Student: A tyrosine stands among arginines and a lysine on a helix near the end of our target, an RNA polymerase sigma-70 ECF-like HTH domain-containing protein. What does that surface want from an 83-residue minibinder?

The target: MAHSGTPAVTALLHAWAAGDVEARDRLFSQVYADLRRRAARYLRRERPDHSLQPADLVHEAYLRLTGQQRVAWQNRSQFFGIASQMMRRILVDRARAHQAAKRSGQWLTVTLDEGIVHSPPRTCEVLALDRALTELTALDPRQGRVVELRYFGGLSLEETASLLDISPTTVKREWRIAKAWLYRRLSMRPQGRE

The starting binder: SLLDFLLFDDEDDEGYKQFMRAFEYARHANSKRQFKEAKRKIREVGRETGDFELADALLKLVDVQYRYMKREYGPLGLFRDDD

Predicted structure:
Amino acid sequence: MAHSGTPAVTALLHAWAAGDVEARDRLFSQVYADLRRRAARYLRRERPDHSLQPADLVHEAYLRLTGQQRVAWQNRSQFFGIASQMMRRILVDRARAHQAAKRSGQWLTVTLDEGIVHSPPRTCEVLALDRALTELTALDPRQGRVVELRYFGGLSLEETASLLDISPTTVKREWRIAKAWLYRRLSMRPQGRE
Amino acid sequence: SLLDFLLFDDEDDEGYKQFMRAFEYARHANSKRQFKEAKRKIREVGRETGDFELADALLKLVDVQYRYMKREYGPLGLFRDDD
């Protein structure tokens, strides 16, 4: 998929890293559709009764990215990798807040900005996946990155290959091995929660 | 579901699906014989498809699961290691 000019995105990232706030706004305007599509692909793979919309996830990721210490942005690949990781973090944080509210015996439907969301069935899967991915990443950082980009980021094998600077054949092999590893970890080995 | 996605991605070819069906036999395995059967099925798919790299990776995962089950459930009498 070649929808954006690579030099334009990279140039905007460099300008943002140098402190140009207008470059930041132009960057997000230019990549918003891509970010929203990626968020939608992840949320679509979960159950459809999730209250969090793709735009909400992109907005929260934007706030977290702009609220951090200045990142030395270098290229498009790094930006989307970090954005995907941020989206996963947001969903994990929400799942943890939901479990804490459930343990207190008080179920509330709250707004996105407070980090507490009614999402009971997908909460368990998100937390289990986060634990398994953390373990996989510790054993094989490249496989962990492939899962992050393919599953959460919704990147194709070729987009992932370009981002990681490896062949599509290698991404395909690593992706398949990682899926088998995760399948074993999530279905063949108890997690202590059933 | 997530587990279904891990087994059967829309982008996966029939060879990969055959491997994962064979690999799934280890899901409920609680005996040495059942793990041997899972490995036999994986090797058979490897021969049929010619994808020996994936076969080898899956065989190693089955061995990891076998050692896990033997270690964690053998002392409890929940794993049969005499087959």

Tutor: We can compare each variant with the parent sequence, meaning the best design so far. All structures and outcomes here are computed predictions about the interface, not measurements.

Student: Would a binder with glutamate in place of Val64 outcompete the starting one?

Tutor: Yes, it is predicted to. On binder helix 4, valine only grazes the target's Arg184, whereas glutamate makes a salt bridge and a backbone hydrogen bond with it. The pose shifts too, but charge pairing is the likely benefit. Glu64 is carried forward.

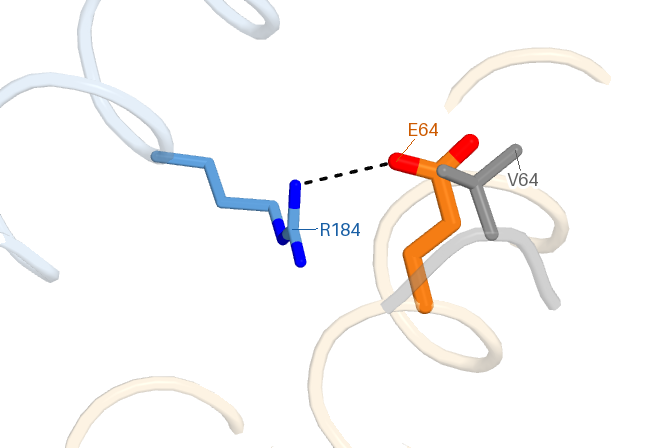
Glutamate (orange) in place of the binder's Val64 (gray), with target Arg184 (blue). Here and below, any dashes link polar atoms that lie close in one sampled model; only those that persist from model to model count as bonds in the text.

Student: Is tyrosine in place of Gln65 worth it?

Tutor: Probably not; binding is predicted to fall sharply. Glutamine lightly touches the target's Arg184 and Met188, while the variant has no reliable bound arrangement. The ring may be too bulky here.

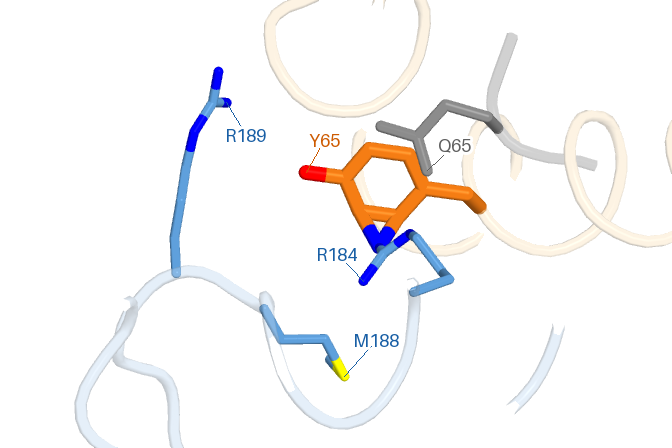
Tyrosine in place of Gln65, with target Arg184, Met188 and Arg189.

Student: A colleague thinks arginine in place of Gln18 weakens binding. Does it?

Tutor: No, predicted binding is stronger, and Arg18 joins the parent sequence. Neither side chain at this helix 2 position keeps contact with the target. Elsewhere, the binder's Phe23, Arg27 and Gln65 pick up contacts with target Met188, but no direct interaction explains the gain.

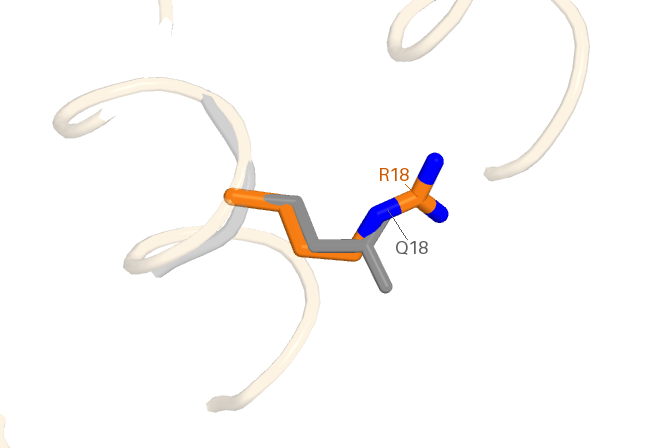
Arginine in place of Gln18, with no target residue near enough to draw.

Student: Would proline in place of Phe5, asparagine in place of Asp13 and glycine in place of Ala26 together be preferred?

Tutor: No, the parent sequence is predicted to bind far better. Its Phe5 rests against the target's Tyr151, Lys179 and Leu182, its Asp13 pairs with target Arg176, and its Ala26 meets target Met188. The variant cannot be placed with confidence. Proline and glycine may destabilize helices 1 and 2, and asparagine removes a charge, but this step cannot separate those effects.

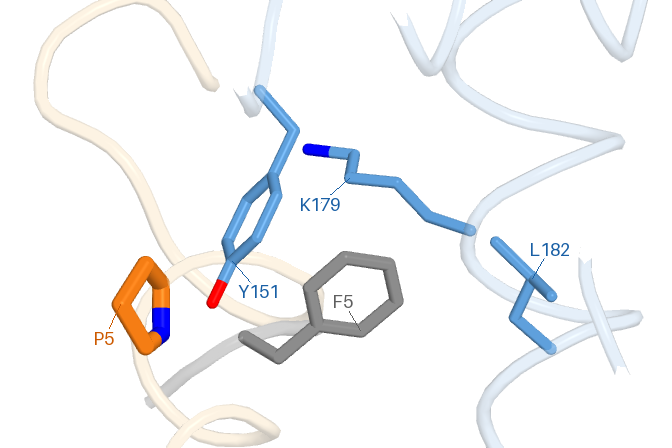
Proline in place of Phe5, with target Tyr151, Lys179 and Leu182.

Student: Would aspartate in place of Phe8, valine in place of Glu64 and glutamate in place of Gln65 outcompete the parent sequence?

Tutor: No, that variant is expected to lose. Binder loop position 8 gives up packing against the target's Tyr151 and Trp175, and position 64 loses its salt bridge to target Arg184. In the shifted pose, Glu65 pairs with the target's Arg184 and Arg189, apparently without making up the difference.

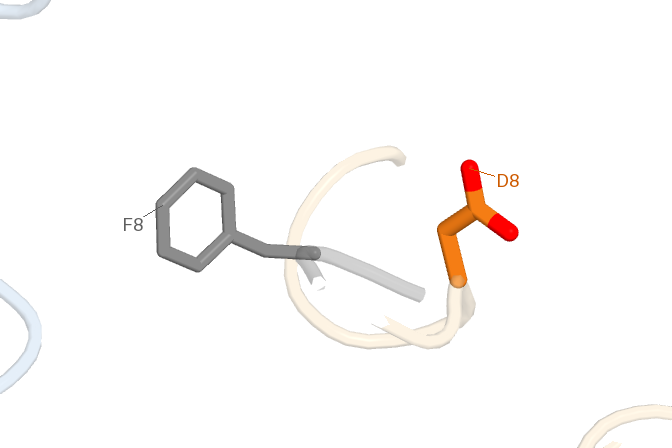
Aspartate in place of Phe8, with the old binder laid onto the new pose and no target residue near enough to draw.

Student: I'm thinking about valine in place of Leu58. Worth it?

Tutor: Probably not; predicted binding drops. Leucine, on helix 4, brushes the target's Ala180, and the shorter valine has no lasting target contact. That small loss explains little, though the binder's Phe23 and Arg27 also leave target Met188.

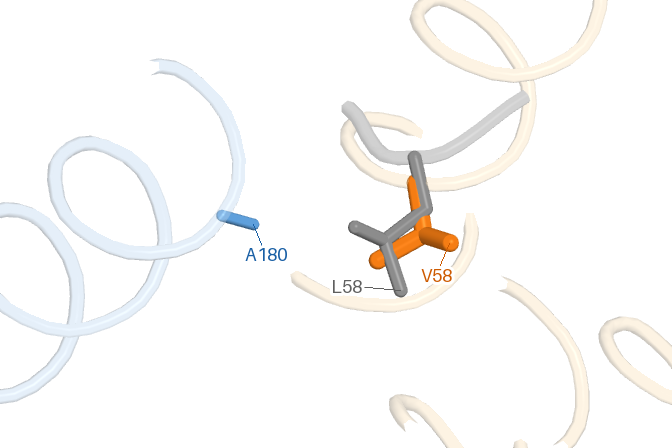
Valine in place of Leu58, with target Ala180.

Student: My colleague expects poorer binding with arginine in place of Tyr68. Your opinion?

Tutor: The prediction agrees, and the loss is large. The helix 4 tyrosine lies against the target's Arg189 and Pro190, while arginine meets target Met188 instead. Losing the ring's packing and bringing positive charge toward an arginine-rich surface could both hurt.

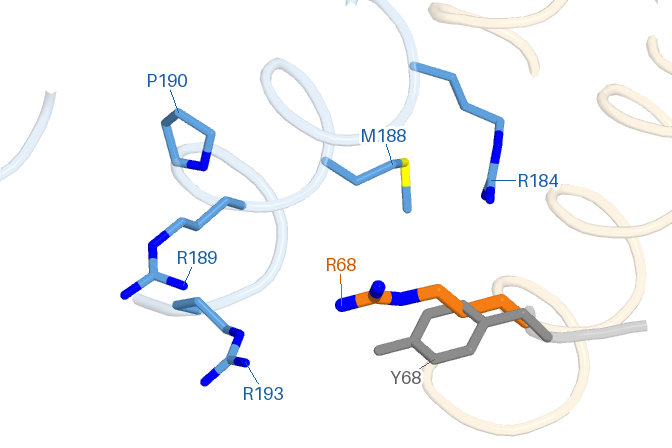
Arginine in place of Tyr68, with target Arg184, Met188, Arg189, Pro190 and Arg193.

Student: Would tryptophan in place of Gln65 be preferred for engaging the target?

Tutor: No, the parent sequence has far better predicted binding. Its Gln65 now hydrogen-bonds to the target's Arg184 and Met188 backbone. Tryptophan, like tyrosine, yields no trustworthy pose, suggesting that a large ring cannot substitute for this slender amide.

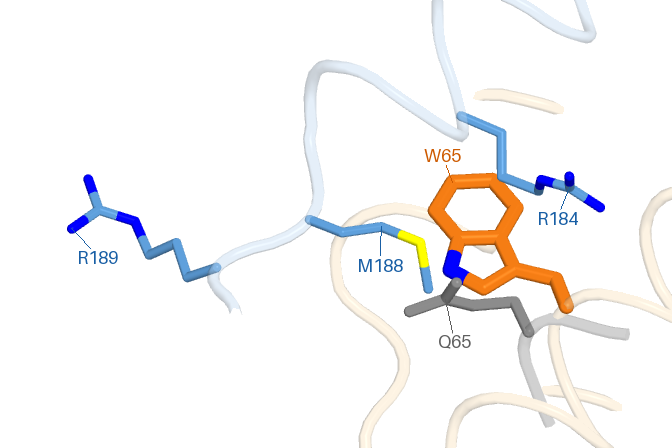
Tryptophan in place of Gln65, with target Arg184, Met188 and Arg189.

Student: Could leucine in place of Glu24, isoleucine in place of Leu61 and methionine in place of Tyr68 together beat the parent sequence?

Tutor: No, they are predicted to lose. Leu24 still touches the target's Tyr183 but cannot hydrogen-bond to it. Ile61 keeps leucine's target partners, Ala180, Trp181 and Arg184, while Met68 trades the target's Arg189 and Pro190 for Met188. No single mutation can be blamed from this step.

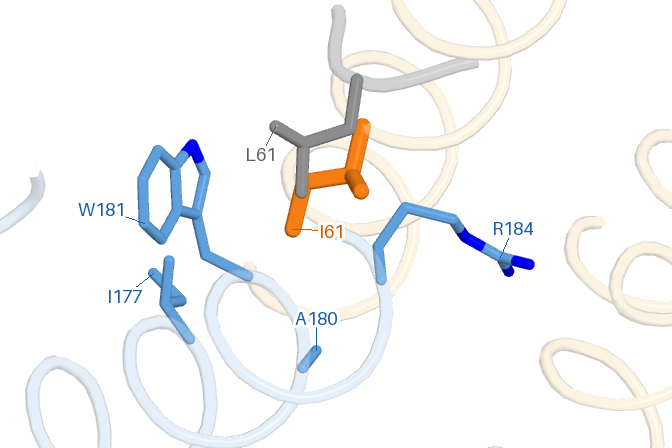
Isoleucine in place of Leu61, with target Ile177, Ala180, Trp181 and Arg184.

Student: Is tyrosine in place of Leu3 worthwhile?

Tutor: Not for binding; little change is expected, so leucine stays. On helix 1, tyrosine packs against the target's Tyr183, which leucine only skims. Nearby contacts are both gained and lost, perhaps cancelling any benefit.

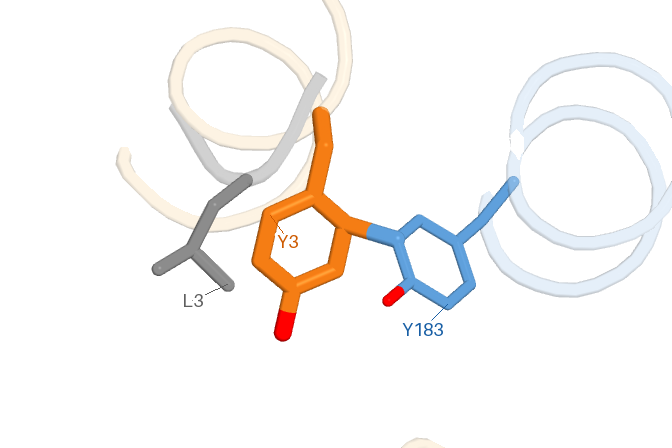
Tyrosine in place of Leu3, with target Tyr183.

Student: Is leucine in place of Glu24, on its own, weaker, as my colleague suspects?

Tutor: Yes, much weaker in the prediction. This helix 2 position again keeps its packing against target Tyr183 but loses the hydrogen bond, so that bond probably matters. The earlier triple mutation loses less, which suggests that effects depend on their surroundings.

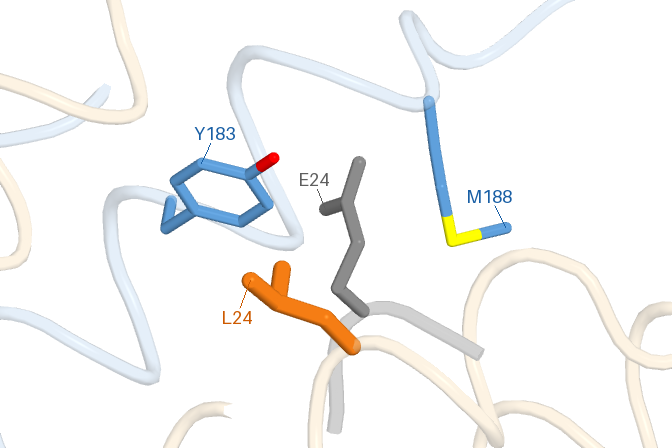
Leucine in place of Glu24, with target Tyr183 and Met188.

Student: Would isoleucine in place of Phe5, tyrosine in place of Leu6 and isoleucine in place of Arg27 be preferred?

Tutor: Yes, the variant is predicted to bind better, and all three mutations are kept. Positions 5 and 6 retain only glancing contact with the target's Tyr151 and Lys179, respectively. Position 27 moves from target Met188 onto Tyr183 and Arg184, and the binder's Glu11 gains a salt bridge to target Arg176. Replacing a positive charge with a hydrophobic group near this basic surface may help, but no variant isolates that mutation.

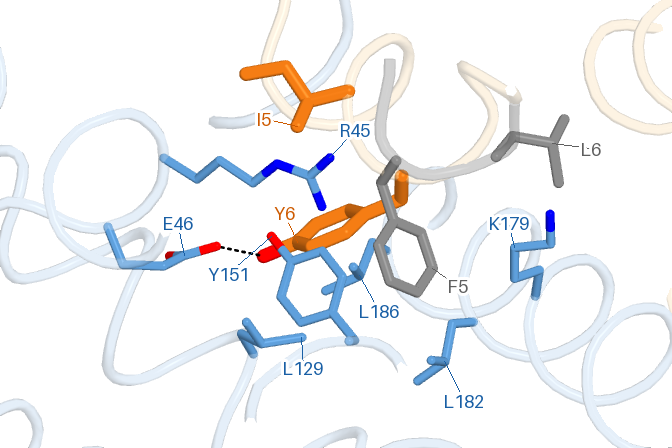
Isoleucine in place of Phe5 and tyrosine in place of Leu6, with target residues including Tyr151, Lys179, Leu182 and Leu186.

Student: Would methionine in place of Leu7 outcompete that parent sequence?

Tutor: Plausibly not; they are modelled as evenly matched, and leucine remains. This helix 1 leucine has no persistent target contact, and methionine only just reaches target Lys179, probably too little to matter.

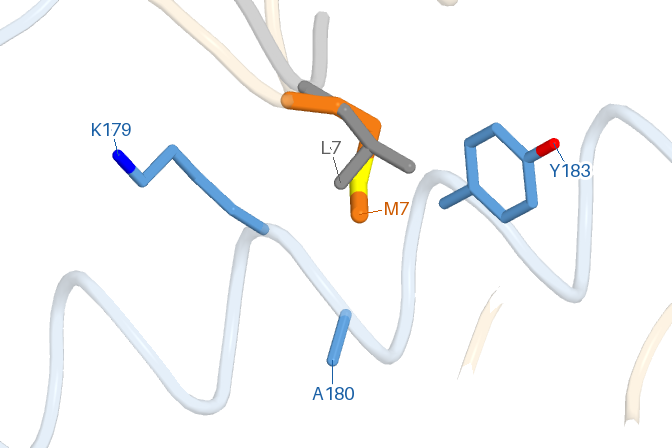
Methionine in place of Leu7, with target Lys179, Ala180 and Tyr183.

Student: What about arginine in place of Gln65? Worth it?

Tutor: Probably not; a large fall in binding is predicted. Arginine still lies against target Arg184, but exchanges the hydrogen bond to it for one to the target's Ser187 backbone. Like charges side by side probably add to the cost.

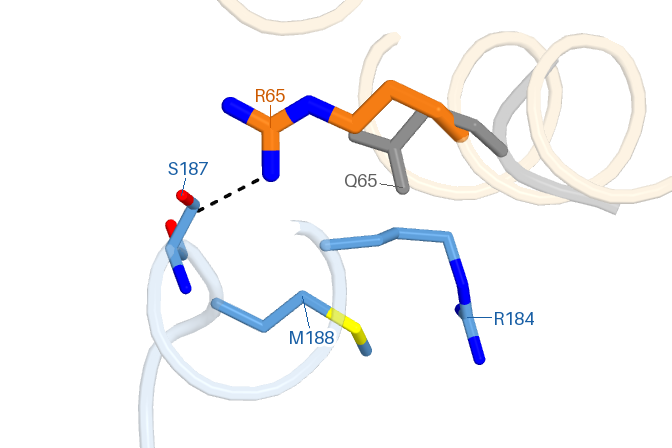
Arginine in place of Gln65, with target Arg184, Ser187 and Met188.

Student: My colleague thinks phenylalanine in place of Leu61 binds more poorly. Is that true?

Tutor: No, predicted binding is comparable, so leucine is retained. Both cover the target's Ala180 and Trp181, and the ring also reaches target Ile177 without evident benefit. This patch seems to accept either hydrophobic shape.

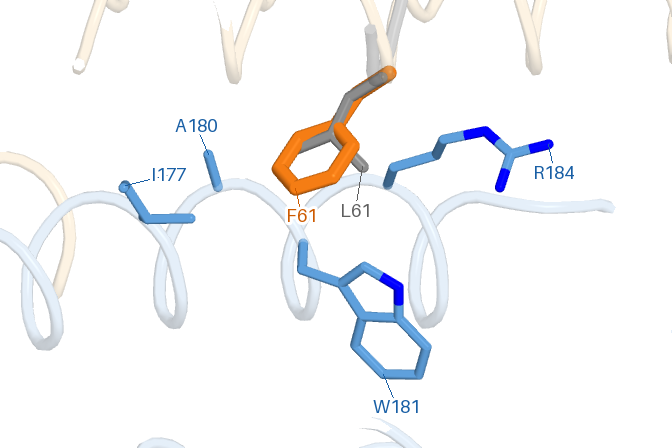
Phenylalanine in place of Leu61, with target Ile177, Ala180, Trp181 and Arg184.

Student: Which design ranks highest overall?

Tutor: The binder with Ile5, Tyr6, Arg18, Ile27 and Glu64. It is predicted to bind far better than the start, with a confidently modelled interface.

Its sequence: SLLDIYLFDDEDDEGYKRFMRAFEYAIHANSKRQFKEAKRKIREVGRETGDFELADALLKLVDEQYRYMKREYGPLGLFRDDD

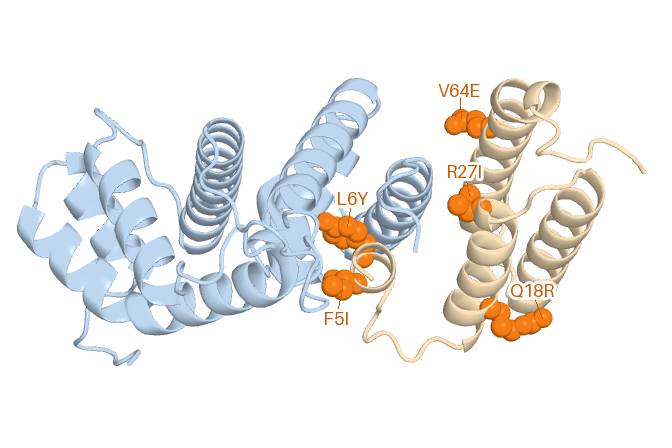
The final complex, with the target pale blue, the binder pale orange and side chains that differ from the start as orange spheres.

Student: So what does this target want from a binder?

Tutor: The predictions favor acidic side chains facing its positive charges: binder Asp9 for target Lys179, Glu11 and Asp13 for target Arg176, Glu53 for target Arg173, and Glu64 for target Arg184. They also favor hydrogen bonds from binder Glu24 to target Tyr183 and from binder Gln65 to target Arg184.

Among these polar contacts, they favor hydrophobic packing: the binder's Met20, Phe23 and Leu61 around target Ala180, Ile27 against target Tyr183 and Arg184, and Tyr68 by target Met188. Close packing from binder helix 1 appears less important. In the binder, they disfavor large rings at 65, arginine at 65 or 68, leucine at 24 and valine at 58.